Interviewer: One glutamate on a helix of the target, a DUF3802 domain-containing protein from Gammaproteobacteria, is ringed by side chains from our nanobody binder.

The target is: MRQTSVADTLREYLSLLELLDDAYWESGTMEHKDMLYDILSILNQEVAEINKLKRDDHHYPYEVMTEGMRRIVPRLERLDEQREAVILRTQTLTDFRDIVSSVMAILEAQLNP

The starting nanobody is: QVKLQESGGGLVQPGESLTLSCAVSVRIDDSMSLGWYRQAPGKQREMVASIRLAGRIIYLDSVKGRFTVSRDNTKNTVKLQMNSLKPEDTAIYYCNARVQIGSGRYAYWGQGTQVTVSS

Here is the predicted structure of the unmutated complex.
């Protein structure tokens, strides 16, 4: 399986962050907001580490940098199971499926190089 | 740190058009996501249209084909063209910017501009 570059990975992670920010603002319950915030926090930490890399190095293969991100998959799976209750807009749900699938593929590549 | 100021709201009849404009106090570039939200009385704020980091444009389903979002980086403005307006589009419309600063992403909001569609 071809490894995704740092640049492409960052693009996918930022897309996921933006989608989850939308869901957070639109969420009607504190339980859903807490779930989203936990995932947002993990993603923000990983993005911060990626942003420490030199711009010229963004073409290299991506490797997970934070412990939170190594353990994010169960959280993403739980969110995916509850997506229709947590994500209220239809377009956000469609985008969620596509983006989460891309992120899961990136993370699977880290486990099965 | 980022200031956003909306203009162009008003009262119109169903079927008419309005253009909303948002002045952004900092240079717009490809690191920003820019868009429009709206909030009607008694409802939660909802995303109407957004320009994402990859240039992808996302619309609320009920406005697709009627609304068009665009940005002009040289004028530091974001626009929302609203055609075929309906009473259900009545809301306060907010400009929104999402910016990466250091390790975080931040959302900035304008004060809003009222759009009222009535017969």
């Amino acid at each position: 399986m071809r490894q995704t570059s740092v640049a492409d990975t960052l693009r996918e992670y930022l897309s996921l962050l933006e989608l989850l920010d939308d869901a957070y603002w639109e969420s009607g319950t504190m339980e859903h907001k807490d779930m989203l915030y936990d995932i947002l926090s993990i993603l923000n930490q990983e993005v911060a580490e990626i942003n420490k890399l030199k711009r010229d190095d963004h073409h290299y293969p991506y490797e997970v940098m934070t412990e939170g991100m190594r353990r994010i998959v169960p959280r993403l799976e739980r969110l995916d199971e509850q997506r229709e209750a947590v994500i209220l807009r239809t377009q956000t749900l469609t985008d969620f499926r596509d983006i989460v699938s891309s992120v899961m593929a990136i993370l699977e590549a880290q486990l099965n190089p | 740190q980022v200031k956003l100021q909306e203009s162009g709201g008003g009262l119109v009849q169903p079927g008419e058009s309005l253009t909303l404009s948002c002045a952004v106090s900092v240079r717009i570039d490809d690191s920003m996501s820019l868009g429009w939200y709206r909030q009607a009385p008694g409802k939660q704020r909802e995303m109407v249209a957004s320009i994402r980091l990859a240039g992808r444009i996302i619309y609320l389903d009920s406005v697709k084909g009627r609304f068009t979002v665009s940005r002009d980086n040289t004028k530091n403005t974001v626009k929302l063209q609203m055609n075929s307006l309906k009473p259900e589009d009545t809301a306060i419309y907010y400009c929104n910017a999402r910016v990466q600063i250091g390790s975080g992403r931040y959302a900035y909001w304008g004060q809003g501009t009222q759009v009222t569609v009535s017969s």

What does that site look like?

Designer: The glutamate is Glu18, flanked on the target by acidic Asp21 and Asp22 and hydrophobic Leu14. Numbering is sequential along each chain, without an antibody scheme. All structures and binding outcomes here come from computation, not measurement.

Interviewer: Take S31D/L53I/Q100W/G102L. Ser31 in CDR1 has no steady partner, and Leu53 in CDR2 rests on target Leu14 and Glu18. In CDR3, Gln100 grazes target Leu14, Val47 and Asn51, and Gly102 grazes Asn51.

Designer: This candidate is expected to help and becomes the working design. The pose shifts, bringing Trp100 against target Leu14, Leu17 and Glu18, and Leu102 against Asn51 and Lys52. Ile53 adds a backbone hydrogen bond to Glu18, and Asp31 pairs with target Arg55. Fuller packing probably contributes, though no substitution is isolated here.

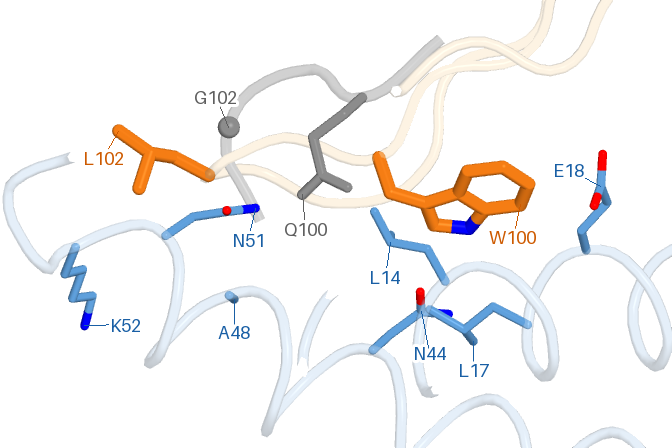
Q100W/G102L near target Leu14, Leu17, Glu18, Asn51 and Lys52, with old side chains gray, new ones orange and target residues blue. Only one of the repeated predictions is pictured each time, with dashes for its possible hydrogen bonds; only those that persist from model to model count as bonds in the text.

Interviewer: What about D29S, where CDR1's Asp29 has no steady target contact?

Designer: It is expected to make little difference, and Asp29 stays. Serine finds no partner either.

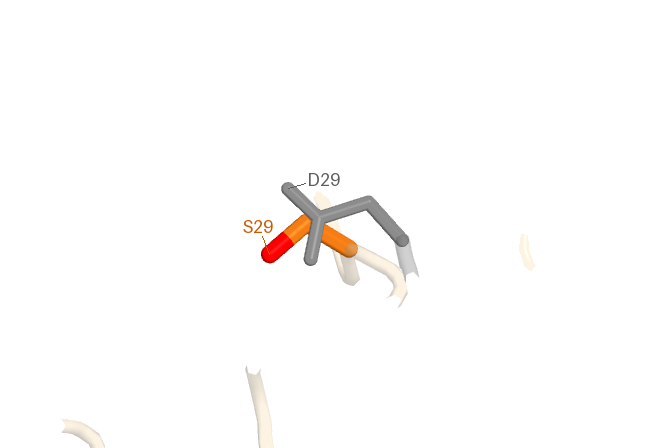
D29S, with no target residue close enough to draw.

Interviewer: W100H replaces the tryptophan lying across target Leu14, Leu17 and Glu18.

Designer: That is expected to hurt, so Trp100 remains. Histidine keeps only Leu14 of those partners. Its smaller, more polar ring presumably covers this hydrophobic patch less well.

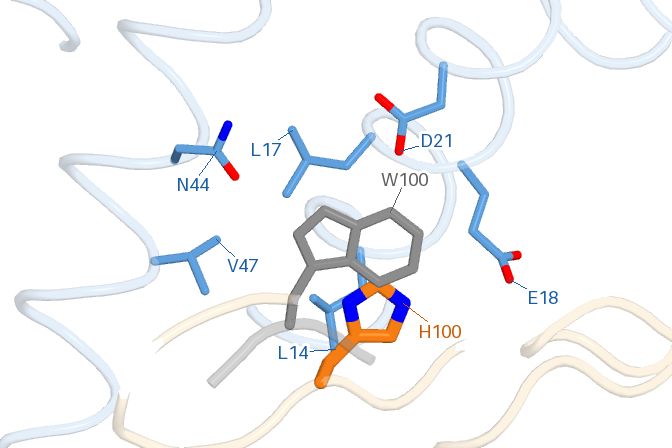
W100H beside target Leu14, Leu17 and Glu18.

Interviewer: And R52T/I58A/Y59F/R98G? In CDR2, Arg52 pairs with target Glu18 and Asp22, Ile58 leans on Gln91, and Tyr59 makes a backbone hydrogen bond to Gln91. CDR3's Arg98 pairs with Asp21 and Asp22.

Designer: The combination is expected to hurt badly and is dropped. No reliable pose emerges. Removing arginines from an acidic surface is a plausible cause, but the blame cannot be divided.

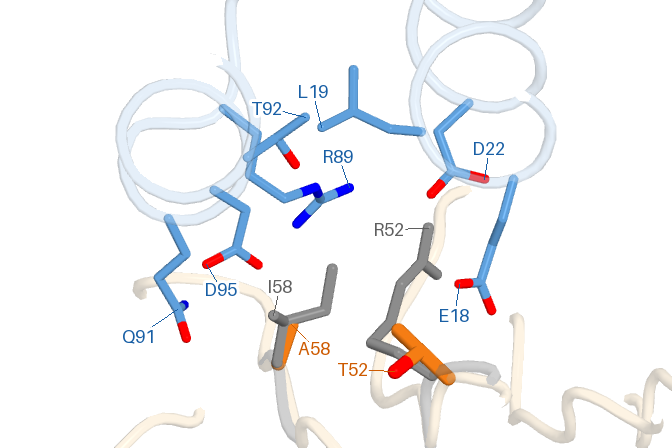
R52T/I58A overlaid on the earlier pose, near target Glu18, Asp22 and Gln91.

Interviewer: Y59N changes only the tyrosine with that backbone bond to target Gln91.

Designer: We keep Tyr59, because asparagine is expected to hurt. It merely brushes target Arg89 and Gln91, while binder Ile57 picks up a backbone bond to Gln91. The ring may help position this stretch of the binder.

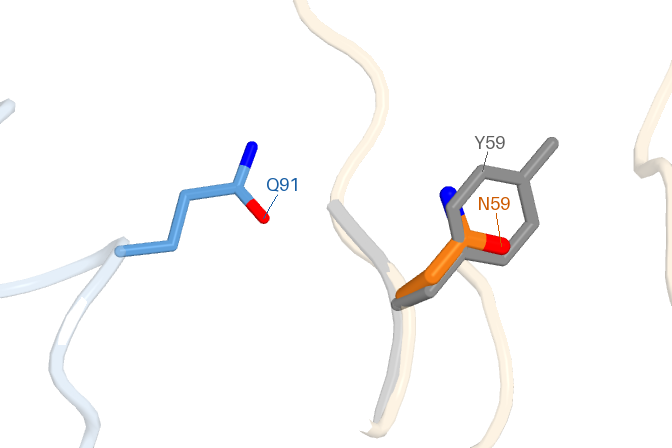
Y59N beside target Gln91.

Interviewer: Consider R52V/I53P/R56W/R105G. Arg52 bridges target Glu18 and Asp22, Ile53 contacts Leu14 and Glu18, CDR2's Arg56 pairs with Asp95, and CDR3's Arg105 with Asp21.

Designer: It is expected to hurt severely and is discarded. The complex has no dependable arrangement. Lost charge pairing could explain that, as could proline's constraint on the backbone.

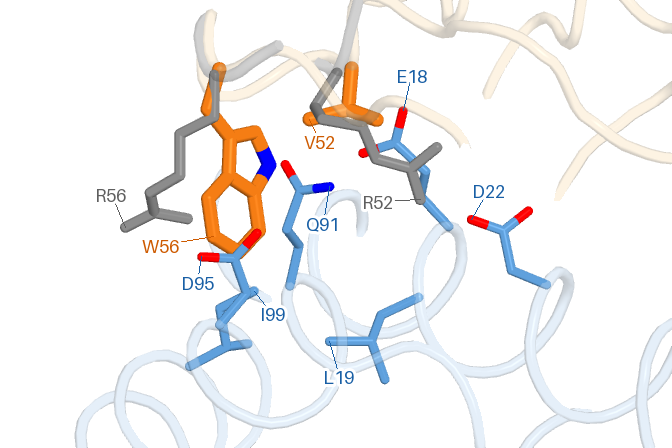
R56W/R52V overlaid on the earlier pose, near target Glu18, Asp22 and Asp95.

Interviewer: How does S33G/R52I/I57L/I58L fare? CDR1's Ser33 hydrogen-bonds to target Glu18, which Arg52 also holds. In CDR2, Ile57 skims Gln91 and Ile58 presses against it.

Designer: This too is expected to hurt greatly, and the working design stands. Its placement is uncertain. Glu18 loses polar partners, which may matter, though the leucines could also contribute.

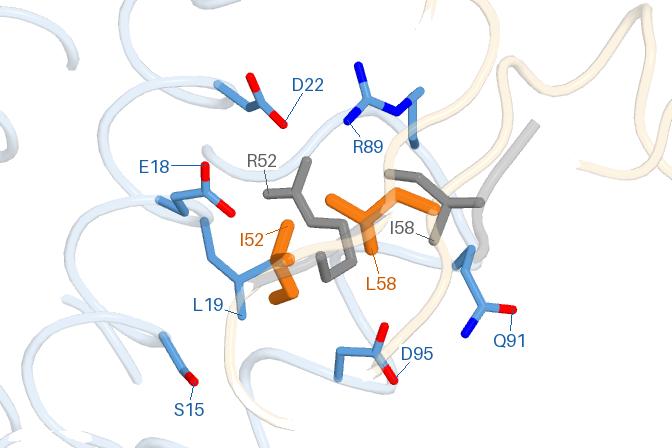
R52I/I58L near target Glu18, Asp22 and Gln91.

Interviewer: S33F alone, then, at the serine bonded to target Glu18?

Designer: Even alone, it is expected to hurt sharply, so serine stays. No convincing pose forms. Phenylalanine lacks the hydroxyl and probably crowds the glutamate.

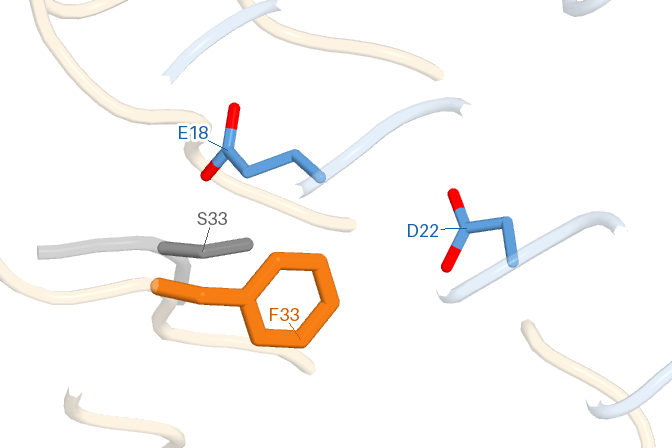
S33F near target Glu18 and Asp22.

Interviewer: I101L alters a CDR3 residue that hardly reaches target Asn51.

Designer: Leucine is expected to help and joins the working design. It touches Asn51 just as lightly, so the contacts don't explain the gain.

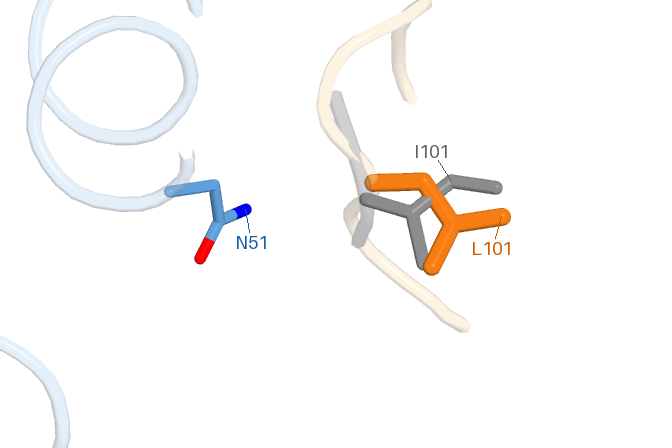
I101L beside target Asn51.

Interviewer: I58V shortens the isoleucine resting on target Gln91.

Designer: The substitution is expected to hurt a great deal and is set aside. Losing just a methyl group leaves no trustworthy pose, suggesting a closely fitted side chain.

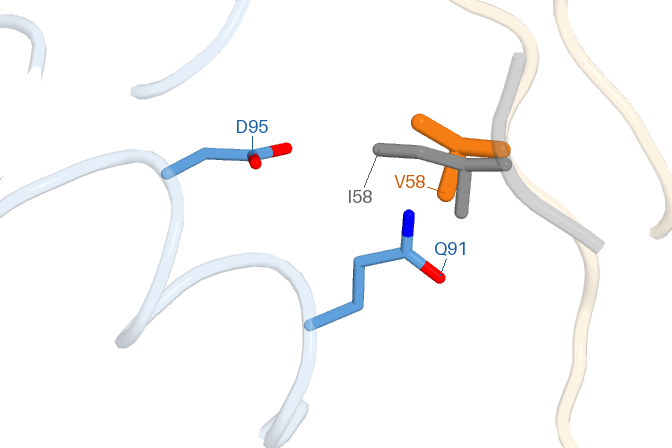
I58V near target Gln91 and Asp95.

Interviewer: What happens with R105P, at the arginine paired with target Asp21?

Designer: Arg105 is retained, since proline is expected to hurt heavily. The binder finds no clear placement. Proline removes the charge and may also distort CDR3.

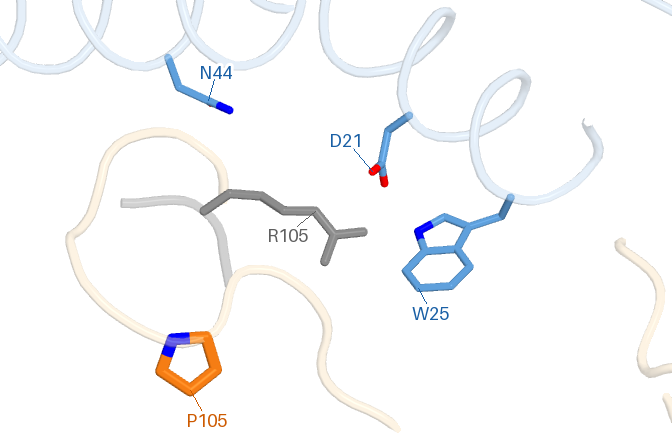
R105P overlaid on the earlier pose, near target Asp21, Trp25 and Asn44.

Interviewer: L102G restores glycine where leucine now lies against target Lys52.

Designer: Going back is expected to hurt, so Leu102 stays. Glycine only grazes target Ala48 and Asn51, and binder Trp100 loses hydrogen bonds to Asn44 and Asn51. Leucine seems both to supply packing and to steady the loop.

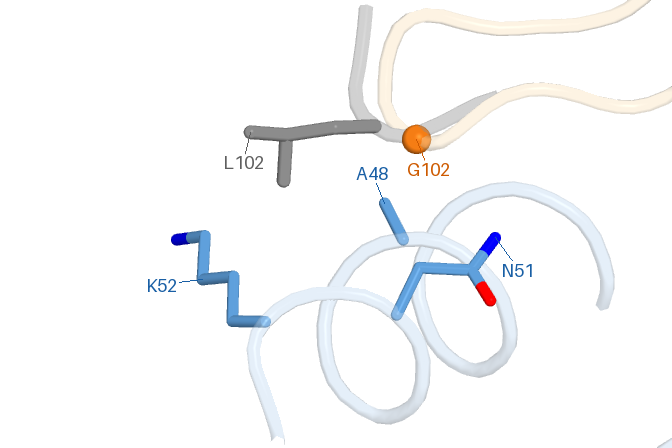
L102G near target Ala48, Asn51 and Lys52.

Interviewer: And A54R, where CDR2's alanine scarcely meets target Ser15?

Designer: Arginine is expected to help, and it is carried forward. It forms a salt bridge with target Glu12 and lies along Ser15 and Ile99, while framework Met47 settles against target Arg89. Its length and charge apparently reach partners that alanine cannot.

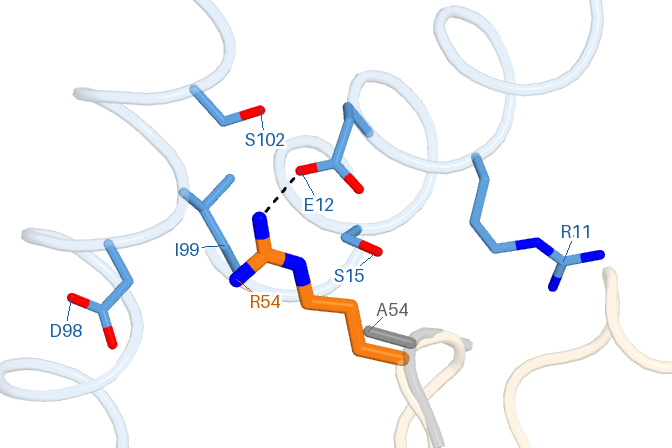
A54R near target Glu12, Ser15 and Ile99.

Interviewer: With Arg54 present, what does I58V do to the isoleucine against target Gln91?

Designer: Again it is expected to hurt badly, and Ile58 stays. The pose remains unresolved, so the added arginine does not appear to compensate.

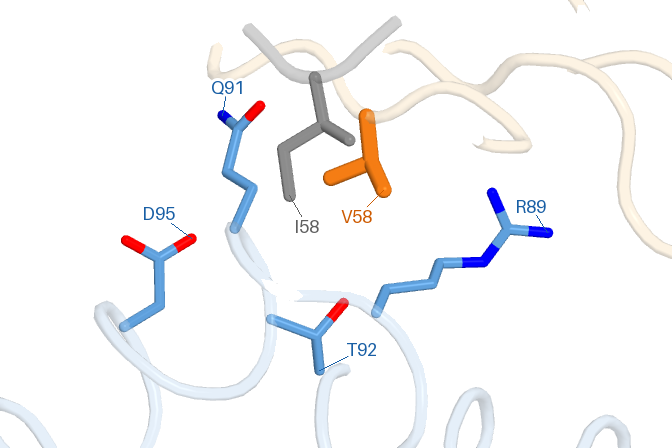
I58V near target Arg89, Gln91 and Asp95.

Interviewer: I58G removes that side chain from target Gln91 entirely.

Designer: Glycine is expected to hurt severely and is not adopted. No credible pose appears. As with valine, lost bulk is the likely reason, perhaps compounded by flexibility.

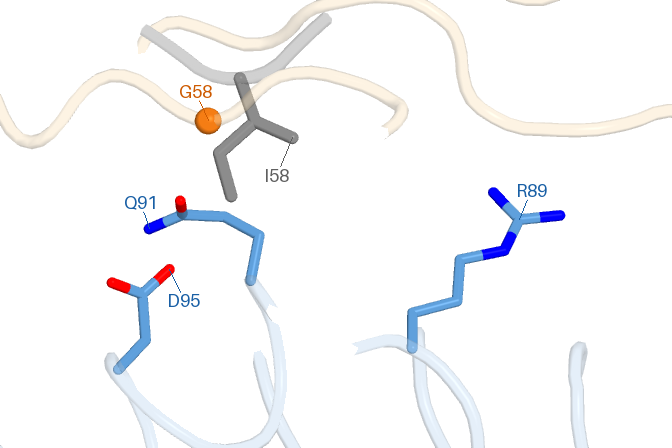
I58G near target Arg89, Gln91 and Asp95.

Interviewer: Take D29S/I57V/L101R. Asp29 has no steady partner, Ile57 skims target Gln91, and Leu101 skims Asn51.

Designer: Together they are expected to help, and all enter the working design. Ser29 remains unpartnered, Val57 still skims Gln91, and Arg101 brushes target Ala48 and Asn51. These contacts offer no explanation. D29S was neutral earlier, but neither of the other substitutions is isolated.

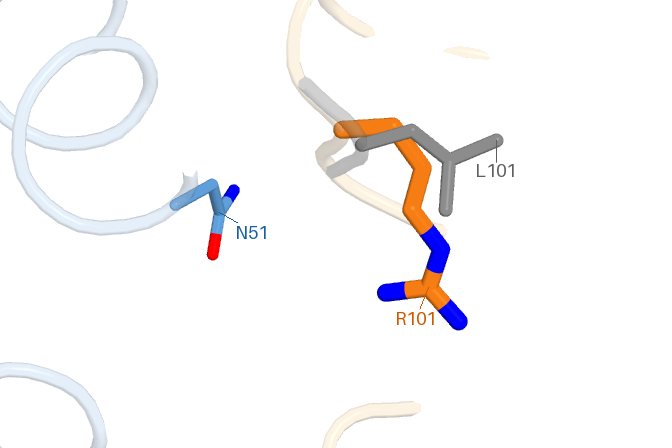
L101R beside target Asn51.

Interviewer: R52S changes only the arginine bridging target Glu18 and Asp22.

Designer: It is expected to hurt greatly, so Arg52 is kept. Serine hardly reaches Glu18, the salt bridges vanish, and binder Arg56 loses its hydrogen bond to the backbone of target Gln91. This spot seems to need a long, positive side chain, consistent with the earlier combinations that replaced it.

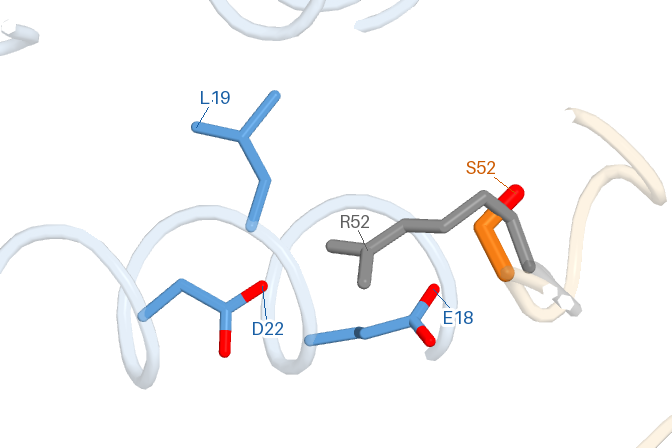
R52S near target Glu18, Leu19 and Asp22.

Interviewer: What about R54P/W100Q/R101I/L102G? Arg54 engages target Glu12, Ser15 and Ile99, Trp100 covers Leu14, Leu17 and Glu18, Arg101 brushes Ala48 and Asn51, and Leu102 meets Asn51 and Lys52.

Designer: This candidate is expected to hurt badly and is left behind. It yields no reliable pose, probably because charge pairing and CDR3 packing go together, though individual effects are unknown.

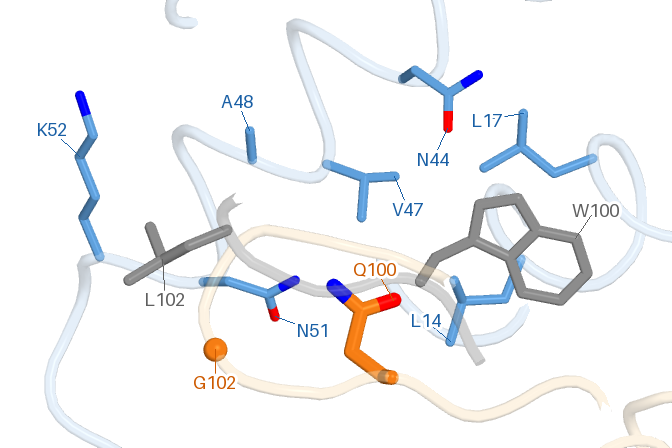
W100Q/L102G overlaid on the earlier pose, near target Leu14, Leu17, Asn51 and Lys52.

Interviewer: Which design comes out best?

Designer: The working design, carrying D29S/S31D/L53I/A54R/I57V/Q100W/I101R/G102L. Its interface is confidently modelled, and it is predicted to bind far better than the start.

Its sequence is: QVKLQESGGGLVQPGESLTLSCAVSVRISDDMSLGWYRQAPGKQREMVASIRIRGRVIYLDSVKGRFTVSRDNTKNTVKLQMNSLKPEDTAIYYCNARVWRLSGRYAYWGQGTQVTVSS

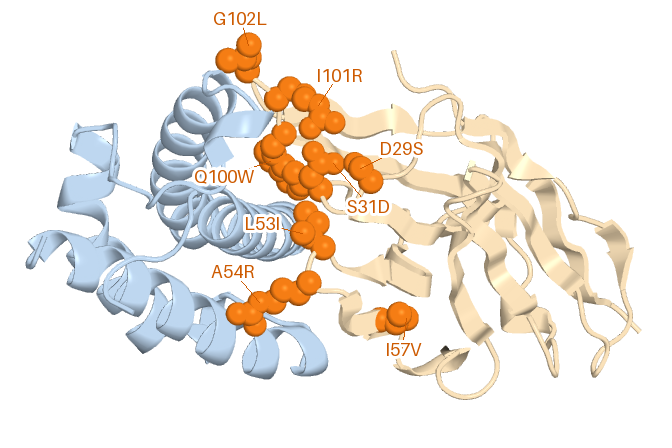
The final complex, target pale blue and binder pale orange, with side chains that differ from the start as orange spheres.

Interviewer: So what does this target want from a binder?

Designer: The predictions favor long, positive side chains facing its acidic residues: binder Arg52 at Glu18 and Asp22, Arg54 at Glu12, and Arg105 at Asp21. Binder Arg56 and Arg98 also form salt bridges, with Asp95 and the Asp21 and Asp22 pair respectively, though neither is changed alone. Target Glu18 also suits a small hydrogen-bonding neighbor, binder Ser33.

Around those charges, they favor fitted bulk: binder Trp100 over Leu14 and Leu17, Leu102 against Asn51 and Lys52, and Ile58 with Tyr59 at Gln91. They argue against shrinking those side chains, removing the charge at binder position 52, or placing a large ring at 33 or proline at 105.